Side-chain swaps in a nanobody against a cupin protein

The surface covered by this nanobody is made almost entirely of loops, with one nearby strand contributing a glutamate. Prolines, glycines and a few hydrophobic side chains lie there among charged residues. The target is a cupin domain-containing protein from Comamonadaceae, and the sequence shown may be just one domain of it. The structures here are computer models, so every effect on binding is a prediction and none is a measurement.

Target sequence: MADIKPLLAPEEILQALKESIRPGVPSFFKLRTQLPAAGRSDVPIAATERMTVILKSYAEGGENEIHAHPHEDHVFVVLQGQASFYGPRGELKIADPYDGVVLPAGTFYRFISSGEVPLVMLRVGCAEAGSDIFARIRLDGEPLPANSTENRQVTPVLSSKWFPAVAA

Starting nanobody: QVQLVESGGGLVQAGGSLRLSCGASGTLDTVLLNGWYRQASGKQRELVASIFGNGDTLYADSVKGRFTISRDNAKNTVYLQMNSLKPEDTAVYYCKAAGLRNLELERYWGQGTQVTVSS

Numbering runs sequentially along each chain, without an antibody numbering scheme. The nanobody's CDR1 faces the target's Pro70, Phe108 and Ile137, its CDR2 faces Pro88 and Arg89, and its CDR3 runs from Pro70 and His71 to the loop spanning Ile137 to Pro143. Each variant is made from the best design so far, called the parent, and compared with it. All swaps are in the nanobody.

The first variant is p.Thr30Lys, at a CDR1 position where threonine has no lasting contact with the target. It comes out ahead in the prediction and becomes the parent. Lys30 donates a hydrogen bond to the backbone of the target's Ala105, while the nanobody's Arg107 loses some packing against the target's Glu142. The longer side chain probably helps by reaching a partner that threonine cannot, although it only grazes Ala105 in later models.

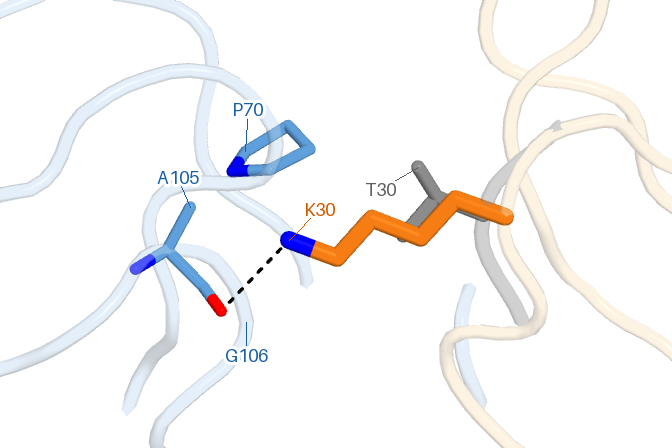
The p.Thr30Lys swap, with the old side chain in gray, the new one in orange, and target residues Pro70, Ala105 and Gly106 in blue. Dashes in these pictures mark polar contacts in a single prediction; the discussion ignores those that don't recur across predictions.

In p.Thr57Ser/p.Ala98Ile, the original CDR2 threonine has a backbone hydrogen bond to the target's Arg89, and the CDR3 alanine rests on the target's Gly141. Predicted affinity decreases sharply, and the parent stays. Ser57 hardly reaches Arg89, while Ile98 still meets Gly141. Other contacts shift: the nanobody's Tyr37 gains a hydrogen bond to the target's Asp140 backbone, but its Leu33 comes away from Asp140 and Gly141, and its Leu105 from Ile137. Crowding by isoleucine or the lost bond to Arg89 could be responsible.

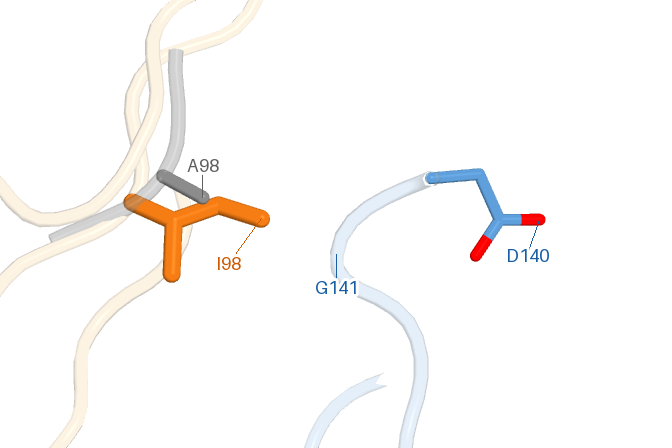
The p.Ala98Ile swap beside target residues Asp140 and Gly141.

The variant p.Leu32His/p.Leu33Arg alters neighboring CDR1 leucines. Leu32 lies against the target's Pro70 and Ile137, and Leu33 against Phe108, Asp140 and Gly141. The pair is predicted to diminish binding greatly and is dropped. The model finds no reliable placement for this nanobody, so its contacts cannot be read. Polar side chains may be poorly suited to this largely nonpolar patch, though neither swap can be singled out.

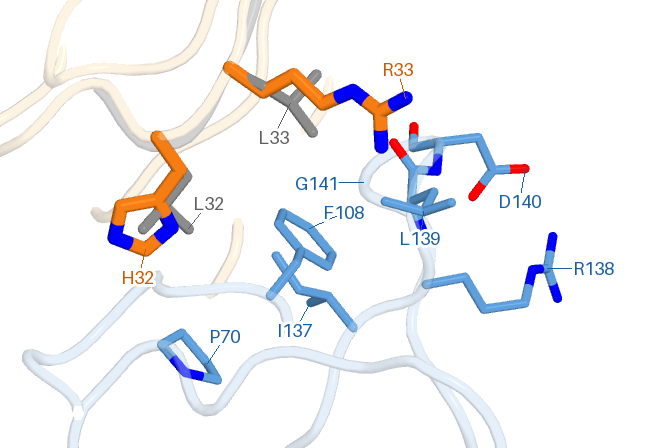
The p.Leu32His/p.Leu33Arg variant laid onto the parent's pose, with target residues Pro70, Phe108 and Ile137 through Gly141.

The same leucines, one on the target's Pro70 and Ile137 and the other on Phe108, Asp140 and Gly141, change in p.Leu32Phe/p.Leu33Val. This variant is predicted to bind better and takes over as parent, with Lys30 retained. Phe32 keeps Pro70 and Ile137 and adds the target's Gly106, whereas Val33 only brushes Leu139, Asp140 and Gly141. In CDR2, the nanobody's Asp56 now lies near the target's like-charged Glu91. A broad ring plausibly covers the proline and glycine surface more fully, but the gain belongs to the two swaps together.

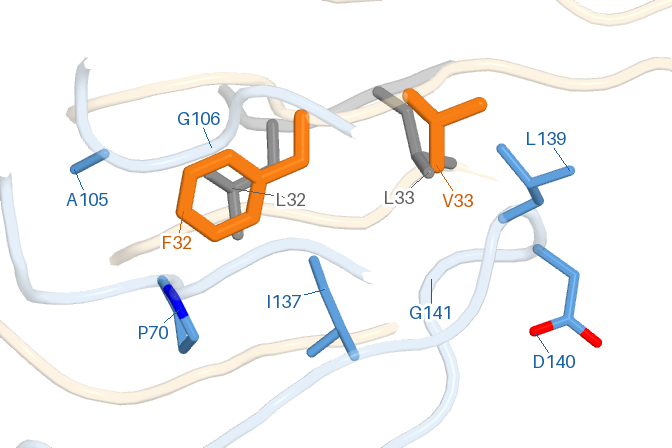
The p.Leu32Phe/p.Leu33Val swaps among target residues including Pro70, Gly106, Ile137 and Leu139.

Next, p.Asp56Trp replaces that aspartate, which packs against the target's Arg89 and forms a salt bridge with it while sitting close to Glu91. The variant ranks lower and is set aside. Trp56 lies against Pro88 and Arg89, but has no charge to pair with the arginine. The salt bridge appears to be worth more than the added packing and the relief from Glu91 combined.

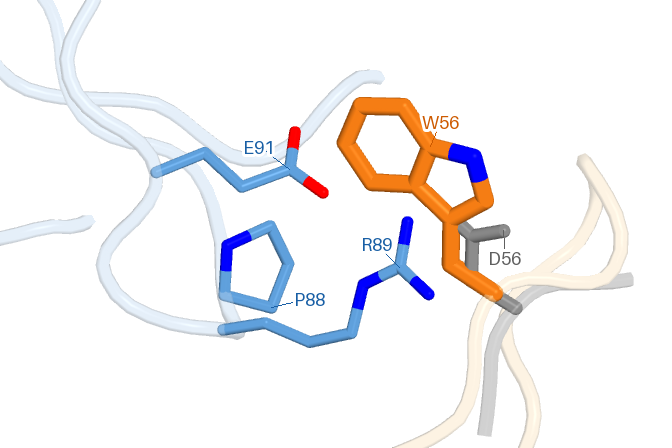
The p.Asp56Trp swap near target residues Pro88, Arg89 and Glu91.

With p.Lys30Arg/p.Phe32Leu, CDR1 gives up a lysine that just skims the target's Ala105 and a phenylalanine that covers Pro70, Gly106 and Ile137. It comes out far behind in the prediction, so both parent residues remain. Arg30 makes only glancing contact with Pro70 and Ala105, and Leu32 keeps Pro70 and Ile137 but misses Gly106. Losing the ring is a likely cost, especially with the smaller valine now next door, though the arginine may contribute.

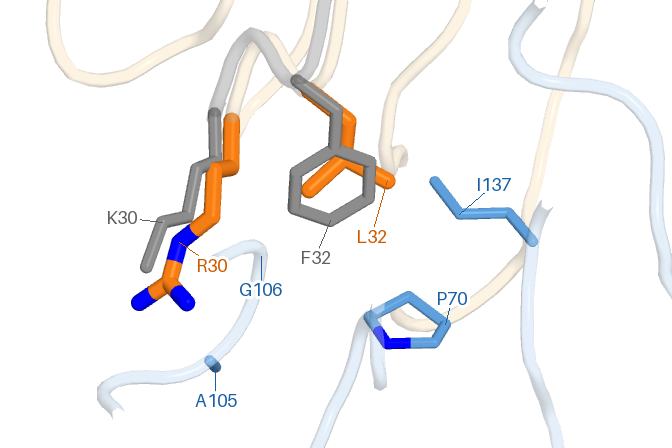
The p.Lys30Arg/p.Phe32Leu swaps with target residues Pro70, Ala105, Gly106 and Ile137.

The variant p.Asn54Asp/p.Arg107Thr changes a CDR2 asparagine with no consistent target contact and a CDR3 arginine that lies along the target's Gly141, Glu142 and Pro143, forming a salt bridge to Glu142. Predicted affinity decreases, and neither swap is kept. Asp54 also has no steady partner, while Thr107 scarcely reaches Gly141 and Glu142. The lost packing and charge pairing at 107 offer the simpler explanation, but an effect of the new charge at 54 cannot be excluded.

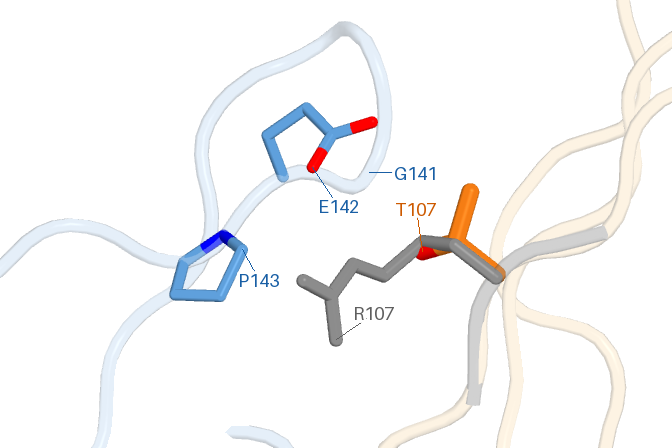
The p.Arg107Thr swap beside target residues Gly141, Glu142 and Pro143.

In p.Asp56Asn, an amide replaces the carboxylate that pairs with the target's Arg89 and neighbors Glu91. The variant is predicted to bind worse, and Asp56 stays. Asn56 still rests on Arg89, without the salt bridge. Because asparagine is nearly the same size and shape as aspartate, this comparison points to the charge itself, in agreement with the tryptophan result.

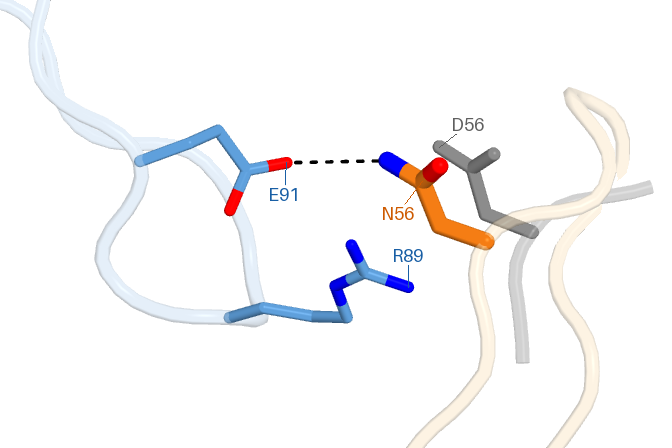
The p.Asp56Asn swap with target residues Arg89 and Glu91.

The swap p.Phe32Val acts on the CDR1 ring that spans the target's Pro70, Gly106 and Ile137. It ranks much lower and is discarded. Val32 touches Gly106, Phe108 and Ile137 but leaves Pro70. The nanobody's Lys30 settles onto the target's Ala105, and its Leu105 loses the target's Pro143. This swap isolates position 32 and suggests that hydrophobicity alone is insufficient: the side chain seems to need enough breadth to cover Pro70 and Gly106 at once.

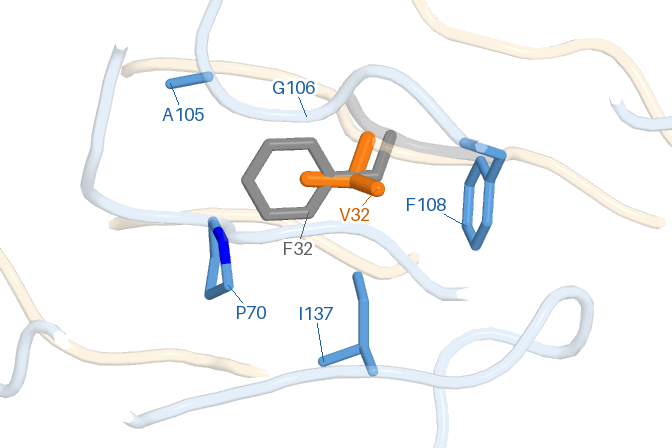
The p.Phe32Val swap among target residues Pro70, Ala105, Gly106, Phe108 and Ile137.

Back in CDR3, p.Arg107Pro replaces the arginine that follows the target's Gly141 to Pro143 and pairs with Glu142. The swap is predicted to diminish binding, leaving the parent in place. Pro107 packs against Glu142 alone and forms no salt bridge. It probably lacks the necessary reach and charge, and it may also constrain the nanobody's backbone.

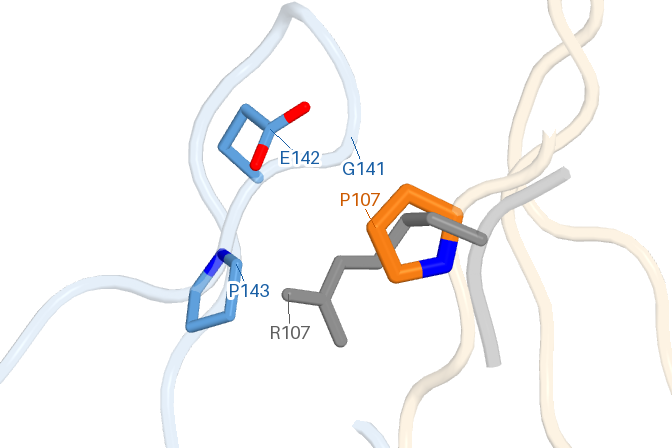
The p.Arg107Pro swap next to target residues Gly141, Glu142 and Pro143.

The variant p.Val33Ala/p.Arg107His changes the valine lightly touching the target's Leu139, Asp140 and Gly141, along with the arginine paired with Glu142. It is predicted to bind far worse and is not carried forward. No trustworthy bound arrangement emerges, so contacts offer no explanation. Histidine is shorter than arginine and mostly uncharged at neutral pH, and alanine fills less space than valine; either or both could matter.

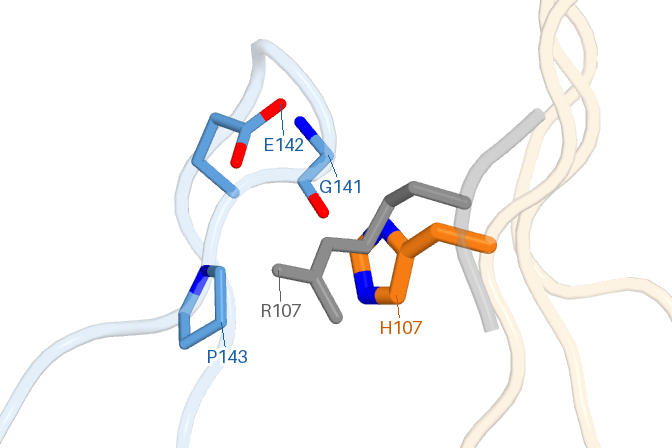
The p.Arg107His swap with target residues Gly141, Glu142 and Pro143.

In CDR2, p.Phe52Gln exchanges a ring nestled against the target's Pro88, Phe108 and Leu139. Predicted affinity decreases steeply, and Phe52 is retained. Gln52 keeps only the contact with Phe108. These target side chains form a nonpolar patch that a flexible, polar amide presumably covers poorly.

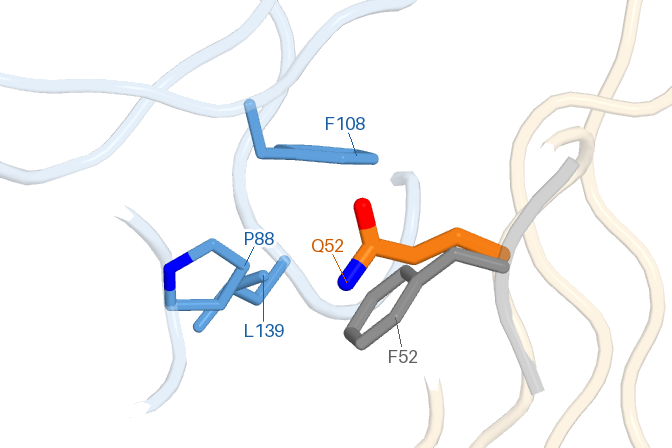
The p.Phe52Gln swap among target residues Pro88, Phe108 and Leu139.

The swap p.Arg107Phe puts a ring in place of the arginine that lies on the target's Gly141, Glu142 and Pro143 and provides a salt bridge. The variant comes out well behind the parent in the prediction and is dropped. Phe107 touches the same residues but cannot pair with the charge of Glu142. The nanobody's Lys96 shifts its hydrogen bond from the target's Asp140 backbone to that of Gly141, Tyr37 takes up Asp140, and the nanobody's Ala98 and Leu105 lose packing. Covering this loop seems insufficient without the positive charge, and the ring may also disturb its neighbors.

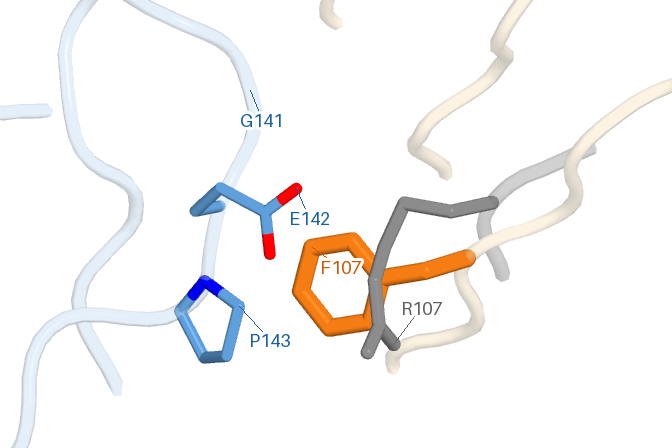
The p.Arg107Phe swap against target residues Gly141, Glu142 and Pro143.

With p.Leu58Asp, the change falls on a CDR2 leucine that only grazes the target's Pro88 and Arg89. It ranks lower, so leucine stays. Asp58 has faint contact with Pro88 and forms no salt bridge to Arg89. Such slight contacts do not explain the result, but they do show that an acid placed near an arginine need not pair with it.

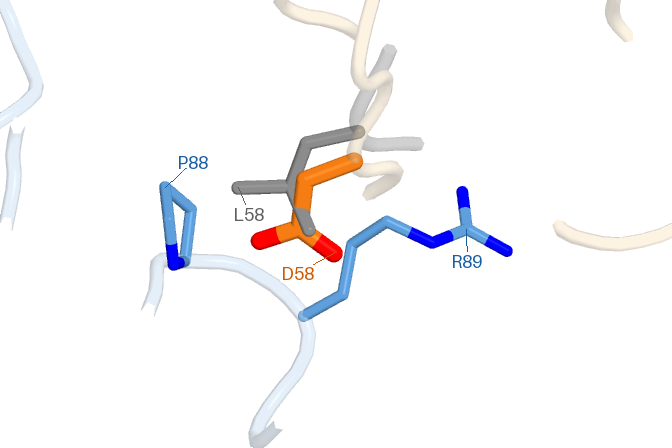
The p.Leu58Asp swap near target residues Pro88 and Arg89.

The variant p.Ala98Ser adds a hydroxyl to the small CDR3 side chain resting on the target's Gly141. Predicted affinity is essentially unchanged, and the parent keeps alanine. Ser98 maintains the packing and adds a hydrogen bond to the Gly141 backbone, while the nanobody's Arg107 loses its contact with that glycine. The new bond may be offset by that loss or by the cost of taking a hydroxyl out of water.

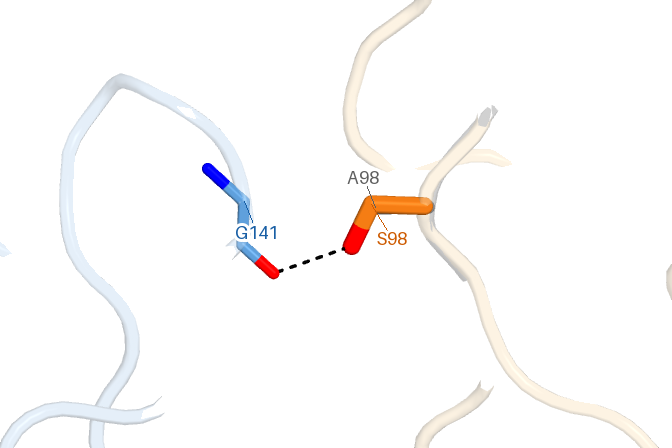
The p.Ala98Ser swap beside target residue Gly141.

In p.Lys96Arg, the original CDR3 lysine donates a hydrogen bond to the target's Asp140 backbone and forms a salt bridge with Glu142. The variant is predicted to bind worse, and Lys96 remains. Arg96 preserves both interactions and adds packing against Glu142, so the contacts do not account for the decline. Its bulkier tip may simply fit less comfortably.

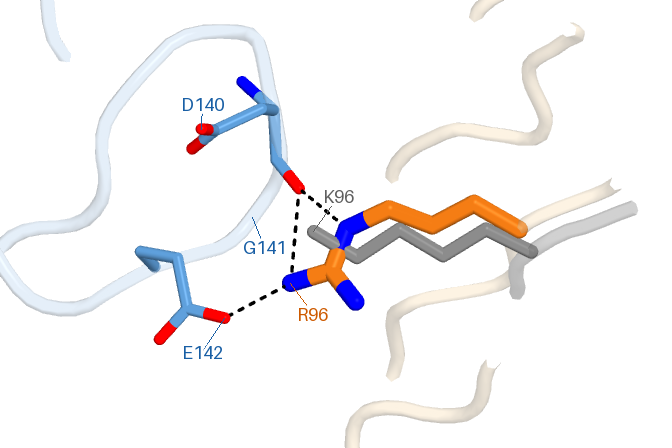
The p.Lys96Arg swap with target residues Asp140, Gly141 and Glu142.

The best design overall is p.Thr30Lys/p.Leu32Phe/p.Leu33Val. It is predicted to bind far better than the starting nanobody, with moderate confidence in the modeled interface.

Final nanobody: QVQLVESGGGLVQAGGSLRLSCGASGTLDKVFVNGWYRQASGKQRELVASIFGNGDTLYADSVKGRFTISRDNAKNTVYLQMNSLKPEDTAVYYCKAAGLRNLELERYWGQGTQVTVSS

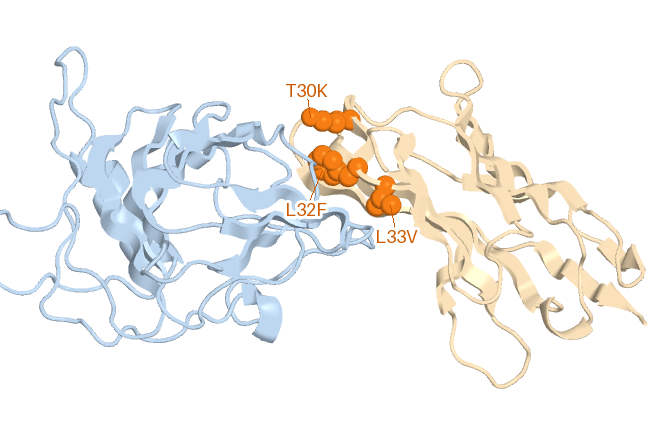
The whole final complex, with the target in pale blue, the nanobody in pale orange, and side chains that differ from the start as orange spheres.

For this target, the predictions favor aromatic rings on its nonpolar patches: the nanobody's Phe32 over Pro70, Gly106 and Ile137, and its Phe52 over Pro88, Phe108 and Leu139. They also favor matched charges, with the nanobody's Asp56 against the target's Arg89, and its Lys96 and Arg107 against Glu142. A small side chain at 98, alanine or serine, suits the target's Gly141. Lysine is favored over threonine at 30, while Val33 has support only in combination with Phe32. The nanobody's Leu100, on Pro70 and His71, and Leu105, on Ile137 and Pro143, complete the interface but are untested. The predictions argue against shrinking the ring at 32, making 52 polar, removing the charge at 56 or 107, placing an aspartate at 58, or treating arginine as an equal substitute for lysine at 96.